# Mutating a minibinder against the ribonuclease P protein of Zavarzinella

A phenylalanine stands out among the many arginines at the binding site on the target, the protein component of Zavarzinella ribonuclease P. The binder is a three-helix protein of 64 residues. All structures here are computed, and every statement about binding rests on calculation, not experiment.

Target sequence: MPRFRPYEHLRRAADFQAVYDRRRSAANGILVVYARENGMAYSRVGLSVSKKFGSAVRRNRIRRLLREAYRLSKEELPTGYDFVLVPRPRDDYALGDIRESLGKLVKQAVKKIEKDAQEPKPAEEPT

Starting binder: MDEAIEEFKELFPNANDEEAEIIAYAYFDAFLEERGVDETDEESKKFYKKMEKFLKELKKKRKQ

A model of the two together, with the target as the first chain:
């Protein structure tokens, strides 16, 4: 049942803009992950594969690998965030390496967001 | 398709150049996903060319 449902894709330019403008990201040699809290009970994801990544064939391949990596990993990832995944150019990619990078970078980006939220008013405890 | 690119342009007037590229390529990737296609699809190739033209025009105006 690990399907990538339509409501889990980011689709609107305004949503992509909001993720980028949040300015919370993490990166390694494989991938950049941008993140923003979304106020929903689930996370959403978008890909951004630059022309600079390579040929259309290479771009199509990395899209397939990124979608698969996210689909296989999403139950292990934080919920309530919008993510934008920006792959970096490389000669080769392995699904396992992409999954590992995705998991680590998502958690790093979310941790930065959680630090922001630990400013004066955590929503859950003092009411 | 021409309606999709015009909708994109309306949602995107204030992005800087780096932001514009990330958002445009993300929008294109979402276009592919929604249609269940990749870049071998001819309609998608046409959309990509129009999007790239828009990005070039946007960057050109902002450098002036």
């Amino acid at each position: 049942m690990p399907r990538f449902r339509p409501y889990e894709h980011l689709r609107r330019a305004a949503d992509f803009q909001a993720v980028y403008d949040r300015r919370r990201s993490a990166a390694n040699g494989i991938l950049v992950v941008y993140a923003r809290e979304n106020g929903m009970a689930y996370s959403r994801v978008g890909l951004s594969v630059s022309k600079k990544f390579g040929s259309a064939v290479r771009r199509n391949r990395i899209r397939r690998l990124l979608r698969e990596a996210y689909r296989l990993s999403k139950e292990e990832l934080p919920t309530g965030y919008d993510f934008v995944l920006v792959p970096r150019p490389r000669d080769d990619y392995a699904l396992g390496d992409i999954r590992e990078s995705l998991g680590k970078l998502v958690k790093q980006a979310v941790k930065k967001i959680e630090k922001d939220a630990q400013e004066p008013k955590p929503a859950e405890e003092p009411t | 398709m021409d309606e999709a690119i015009e909708e994109f342009k309306e949602l995107f007037p204030n992005a800087n150049d780096e932001e514009a590229e990330i958002i445009a390529y993300a929008y294109f990737d979402a276009f592919l996903e929604e249609r269940g296609v990749d870049e071998t699809d001819e309609e998608s190739k046409k959309f990509y060319k129009k999007m790239e033209k828009f990005l070039k025009e946007l960057k050109k105006k902002r450098k002036q």

The binder's second helix lies across that phenylalanine, F16, and the target's L47–S50 segment, while the following loop reaches the target's R59, N60 and R63. Each mutant is made from the best binder so far, called the template, and compared with it.

## Y25M/A26I/E39I

Y25M/A26I/E39I produces much weaker predicted binding, and the starting design remains the template. No reliable pose emerges. In the template, Y25 lies along target residues 48–50, A26 sits against target F16 and S48, and E39 forms salt bridges with target R59 and R63. Isoleucine may crowd position 26 and cannot supply the charge at 39.

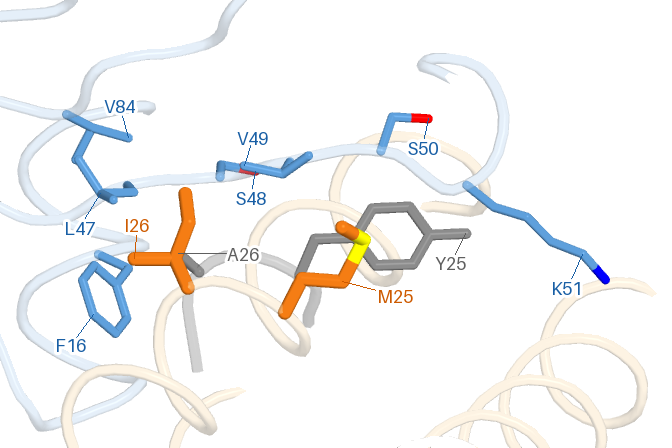
A26I and Y25M overlaid on the template's pose near target F16 and S48, with old side chains gray, new ones orange and target residues blue. In every panel, a dashed line is a polar contact in that particular model; the description keeps to bonds found in a majority of the models.

## D29R/A30G/E33Y

Per the model, D29R/A30G/E33Y probably impairs recognition severely, leaving no trustworthy pose, and is discarded. The template's D29 and E33 pair with target R63 and R67 respectively, and its A30 rests on target R11 and F16. Removing two acids and adding an arginine plausibly repels this basic patch, while glycine may loosen the helix.

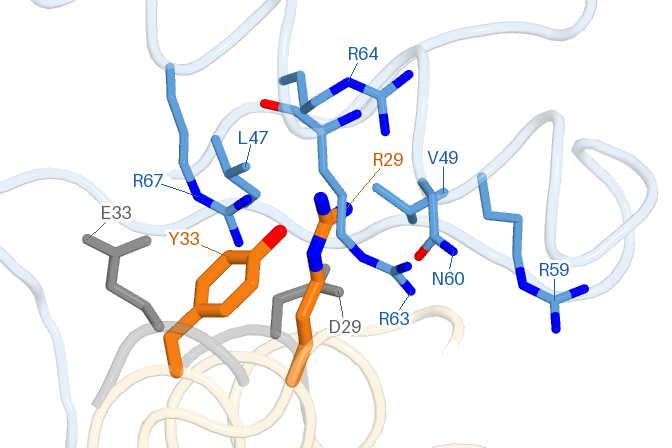
D29R and E33Y overlaid on the template's pose near target R63 and R67.

## M1P/L11V/Y48L

When M1P/L11V/Y48L is introduced, predicted binding improves, and this mutant becomes the template. Binder L11 touches only target A13, whereas valine also reaches A14 and Q17. Binder Y48 leans on target R59, while leucine merely grazes K51 and R59. Position 1 has no lasting contact either way, and binder Y25 and E52 gain contacts with target K51. Better seating of the helices may explain the gain, but no single mutation can be credited.

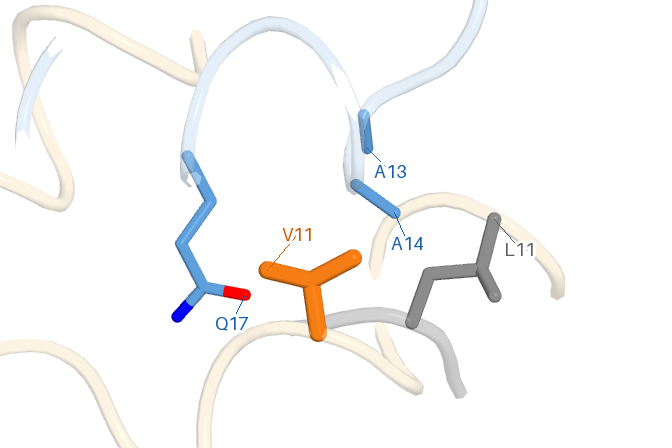
L11V beside target A13, A14 and Q17.

## A15I/L48S/E52K

The computed effect of A15I/L48S/E52K is detrimental, so the template stands. None of the new side chains holds a target contact, and the charge reversal at binder position 52 removes a salt bridge to target K51, a likely cost. The pose shifts: binder V11 leaves target A13, and new links to target R12 and R64 apparently fail to compensate.

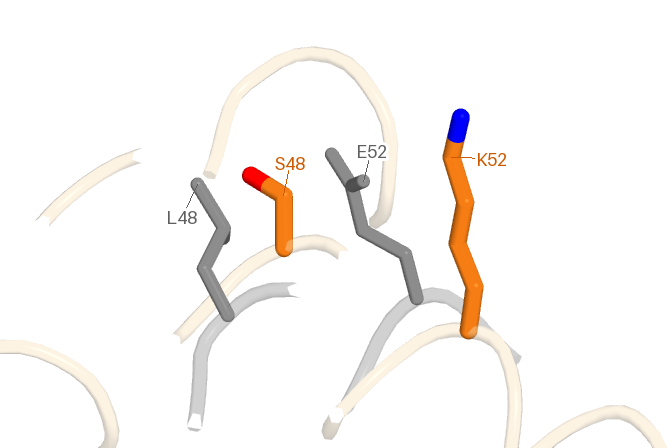
E52K and L48S, with the old binder overlaid on the new pose and no target residue near enough to draw.

## E19Q/D29S/K50M

In silico, E19Q/D29S/K50M should leave affinity about the same, and it is not adopted. Binder Q19 turns a like-charge approach to target D21 into a hydrogen bond. Binder D29 bonds to the backbone of target S48 and V49 and forms a salt bridge with R63; serine instead hydrogen-bonds to the L47 backbone and to R63. Binder position 50 stays out of contact. The exchanges may roughly balance.

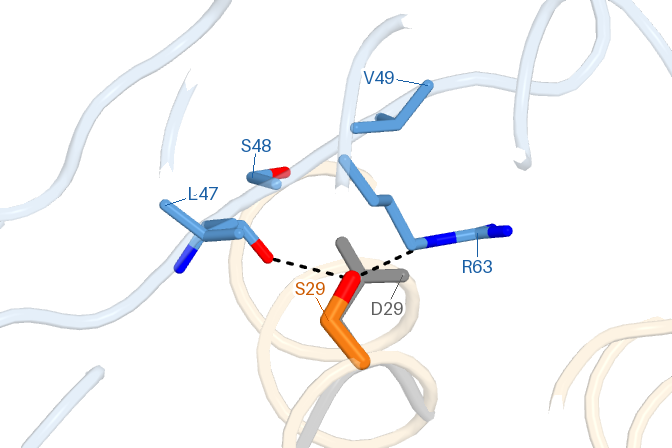
D29S among target L47, S48, V49 and R63.

## I23L/Y25Q/E52Y

What I23L/Y25Q/E52Y produces is far weaker modelled binding, and it is dropped. Binder L23 still meets target F16 and Q17, but binder Q25 no longer reaches target K51, and binder Y52 touches that lysine without a salt bridge. Contacts with target Y34, R11 and R67 also lapse, suggesting a poorer fit along the whole second helix.

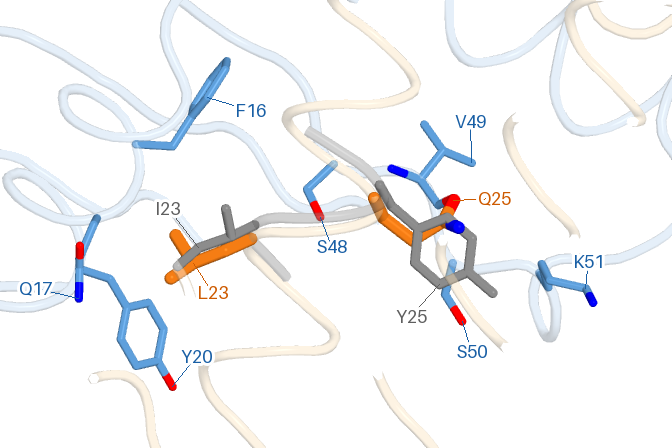
Y25Q and I23L near target F16, Q17 and S48–K51.

## I5L/Y27T/K50L

Per the model, I5L/Y27T/K50L probably leaves recognition intact, and the template is unchanged. Binder positions 5 and 50 make no lasting target contact before or after. The ring of binder Y27 lies against target A13 and F16, which threonine only brushes, so that packing appears dispensable.

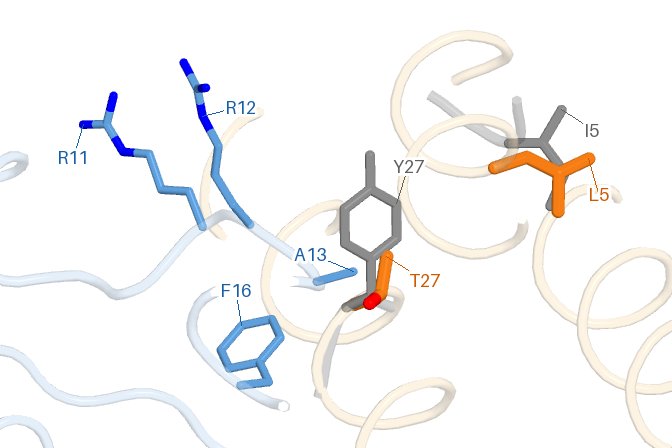
Y27T and I5L, shown with target A13 and F16.

## A15L/E19Y/Y25R

When A15L/E19Y/Y25R enters the template, predicted binding declines, and the mutant is set aside. Binder L15 gains target Q17, and binder Y19 adds target Y34 to its Y20 contact. Arginine at 25, however, retains only S48 of the target stretch from S48 to K51. Losing the ring's broad surface, and placing a positive charge near a lysine, may outweigh the additions.

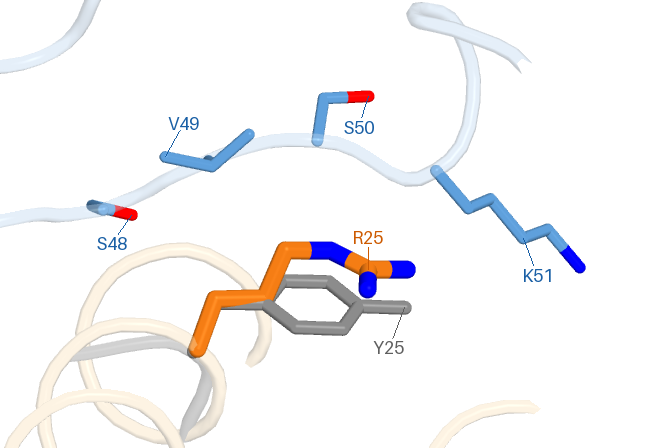
Y25R beside target S48, V49, S50 and K51.

## E19Y/L32Y/L48S

The predicted effect of E19Y/L32Y/L48S is strongly detrimental, and it is rejected. Binder Y19 hydrogen-bonds to target D21, binder Y32 keeps leucine's contact with target R63, and serine at 48 gives up faint contacts with target K51 and R59. Binder D29 gains a salt bridge to target R67 but loses its bonds to the target backbone, perhaps because the nearby tyrosine displaces it.

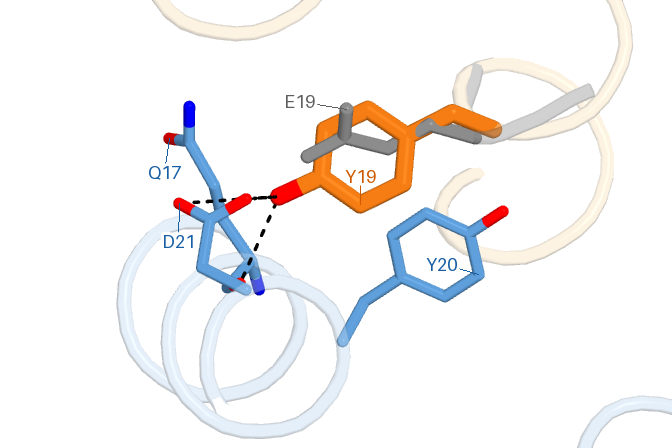
E19Y near target Q17, Y20 and D21.

## E7Q/A26G/D29Y

In silico, E7Q/A26G/D29Y should lower affinity, so the template is retained. E7Q removes a salt bridge to target R12. A26G deletes the methyl group touching target F16, although the glycine backbone bonds to target S48. D29Y trades its backbone bonds and salt bridge for a hydrogen bond to target R59 and packing against V49 and R63. Any of these losses could contribute.

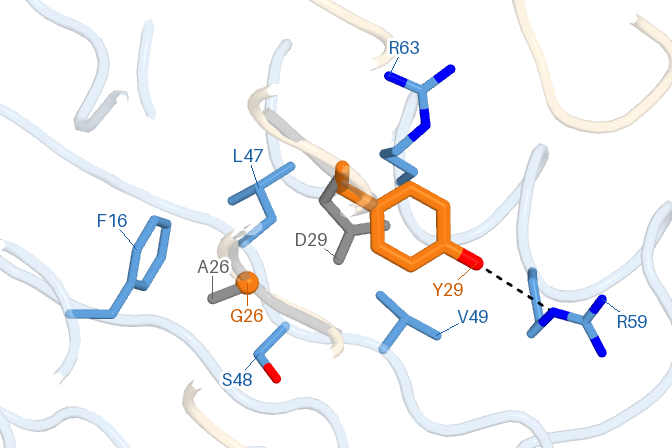
D29Y and A26G near target F16, S48, R59 and R63.

## N16W/E21Y/A30V

N16W/E21Y/A30V yields much weaker predicted binding, with no dependable pose, and goes no further. In the template, N16 skims target R23, E21 pairs with the target's K52, and A30 fits against target R11 and F16. Tyrosine forfeits the ion pair, and branched valine may suit both the helix and the available space poorly.

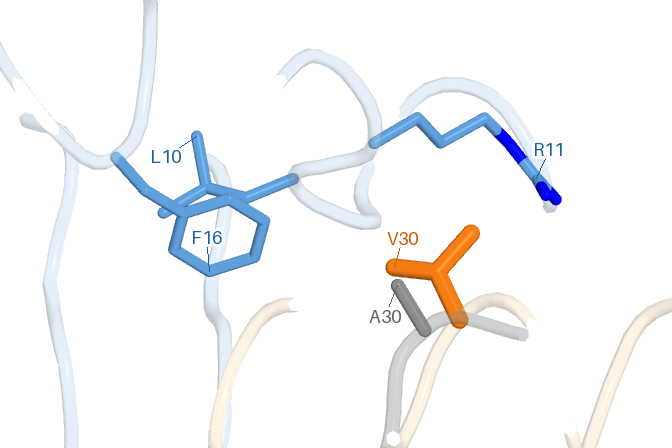
A30V beside target L10, R11 and F16.

## D29S/T40S/K56E

Per the model, D29S/T40S/K56E probably enhances recognition, and it becomes the template. Binder S29 again replaces aspartate's links with hydrogen bonds to the target's L47 backbone and R63. Binder position 40 still grazes target N60, position 56 has no stable contact, and binder E33 loses a hydrogen bond to target H9. These contacts do not explain the gain, although K56E may improve long-range attraction to a basic target.

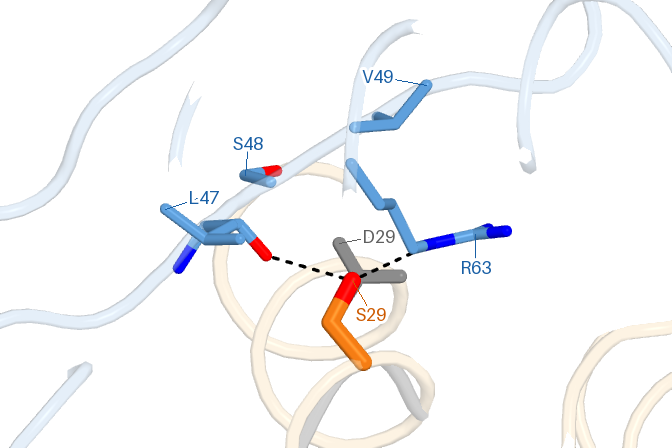
D29S with target L47–V49 and R63.

## E19Q/Y25K/E33D

With E19Q/Y25K/E33D introduced, modelled binding declines sharply, and the template stands. Binder K25 only skims target L47 and S48, where tyrosine covers S48 through K51. Binder D33 keeps the salt bridge to target R67 but loses H9. Although binder Q19 gains target Y34 and R23, binder I22 parts from target Y20 and Y34. Losing the ring at 25 is a plausible cause, consistent with the earlier replacements there.

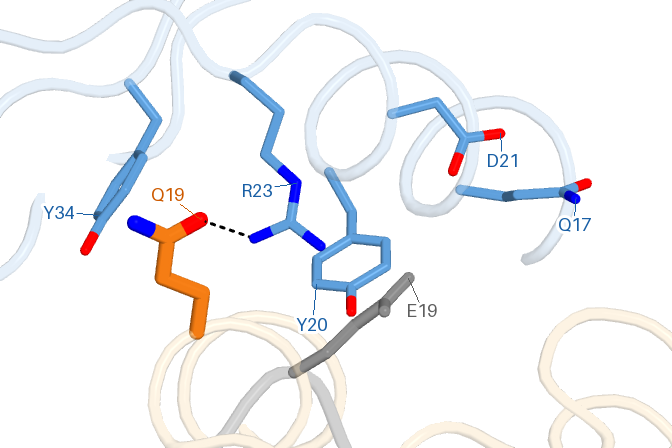
E19Q among target Y20, D21, R23 and Y34.

## A15V/Y27T/K46E

The computed effect of A15V/Y27T/K46E is roughly neutral, and it is not carried forward. Binder V15 picks up target Q17, threonine at 27 again thins the contact with target A13 and F16, and binder position 46 remains uninvolved. A small gain may offset a small loss, or neither may matter.

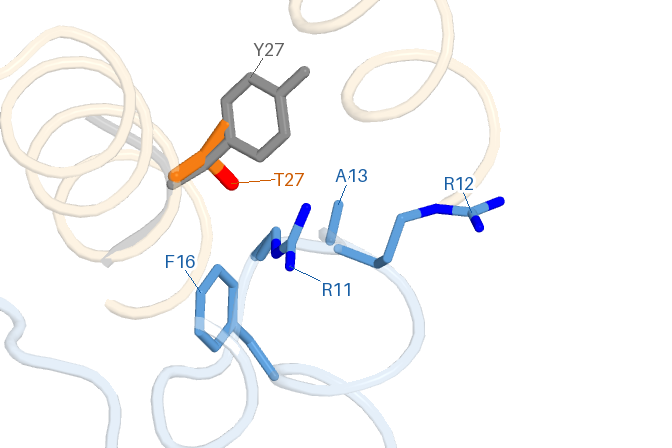
Y27T near target R11–A13 and F16.

## I22Q/S29W/L32W

In silico, I22Q/S29W/L32W should lower affinity greatly; it cannot be placed with confidence and is discarded. The template's I22 nestles against target Y20 and Y34, while its S29 and L32 both meet target R63. Polar glutamine probably serves the aromatic pair poorly, and two tryptophans may overfill the space around the arginine.

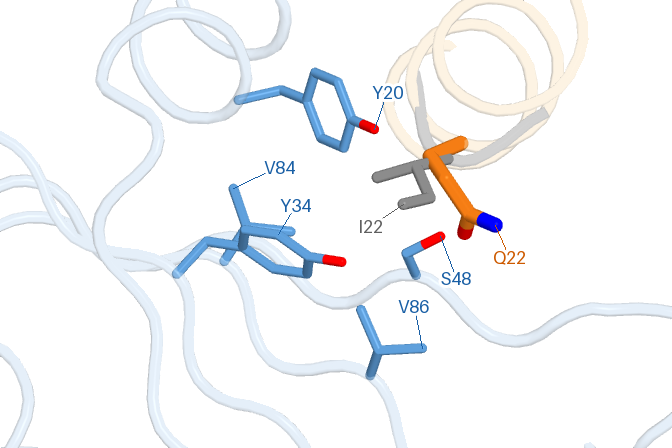
I22Q overlaid on the template's pose near target Y20, Y34, V84 and V86.

## A26Y/Y27Q/S29Y

What A26Y/Y27Q/S29Y produces is a large predicted loss of binding, without a credible pose, so the template is kept. Its A26 and S29 sit close to the target strand at S48 and L47, where tyrosines would probably clash. Y27Q removes a ring from target A13 and F16, but the tolerance for threonine there makes this a less likely cause.

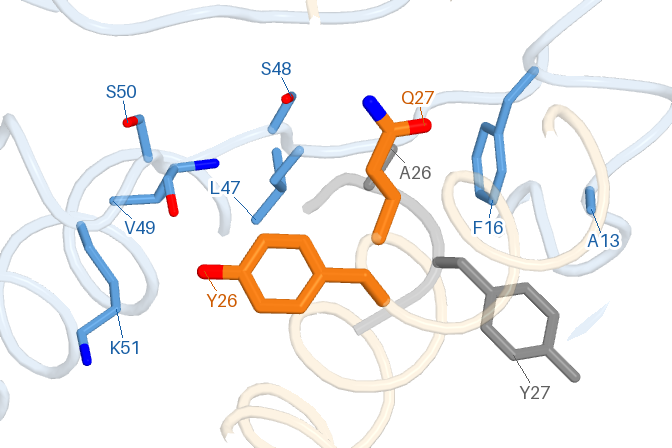
Y27Q and A26Y overlaid on the template's pose near target A13, F16 and S48.

## Y27T/E52L/F54A

Per the model, Y27T/E52L/F54A probably enhances recognition greatly, and it becomes the template. Binder T27 keeps just a trace of tyrosine's contact with target A13 and F16, and binder L52 rests on target K51 without the former salt bridge. Binder position 54 has no lasting target contact, and binder A30 loses target F16. The contacts do not account for the improvement. Since Y27T also occurs in two neutral mutants, the changes in the third helix may matter, perhaps through the binder's own packing.

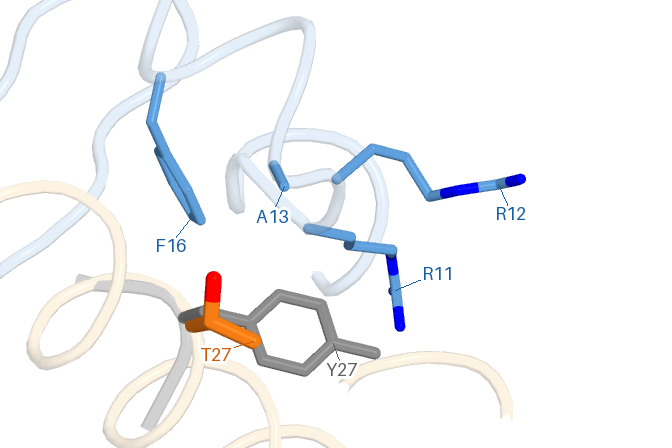
Y27T beside target R11, R12, A13 and F16.

## The design carrying M1P/L11V/Y27T/D29S/T40S/Y48L/E52L/F54A/K56E

This last template is the best design overall, with a confidently modelled interface and far better predicted binding than the start.

Final binder: PDEAIEEFKEVFPNANDEEAEIIAYATFSAFLEERGVDESDEESKKFLKKMLKALEELKKKRKQ

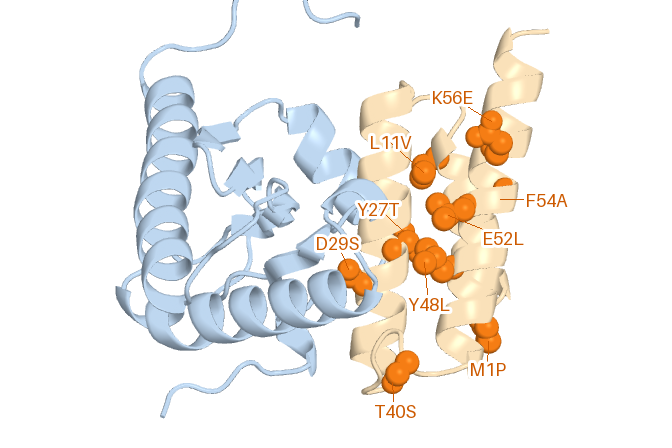
The final complex, with the target pale blue, the binder pale orange and side chains that differ from the start as orange spheres.

The predictions favor an interface carried by the binder's second helix, although the role of each position is inferred from mutations made in groups. They favor a hydrophobic residue at 22 against target Y20 and Y34, isoleucine at 23 against target F16 and Q17, and tyrosine at 25 along target S48–K51. Binder positions 26 and 30 fare best as alanine, and position 29 as a short hydrogen-bonding residue, serine or aspartate, between the target strand and R63. Leucine at 32 flanks the same arginine.

Around this core, the favored designs place glutamates at 7, 33 and 39 opposite target R12, R67 and the R59/R63 pair, and valine at 11 against target A13, A14 and Q17. Binder position 27 needs no ring, and position 52 can meet target K51 with leucine as well as glutamate. The predictions argue against replacing binder Y25, against glycine or bulkier residues at 26 and 30, against aromatic residues at 29 and 32, and against positive charge at 25, 29 or 52, where the binder faces the target's lysines and arginines.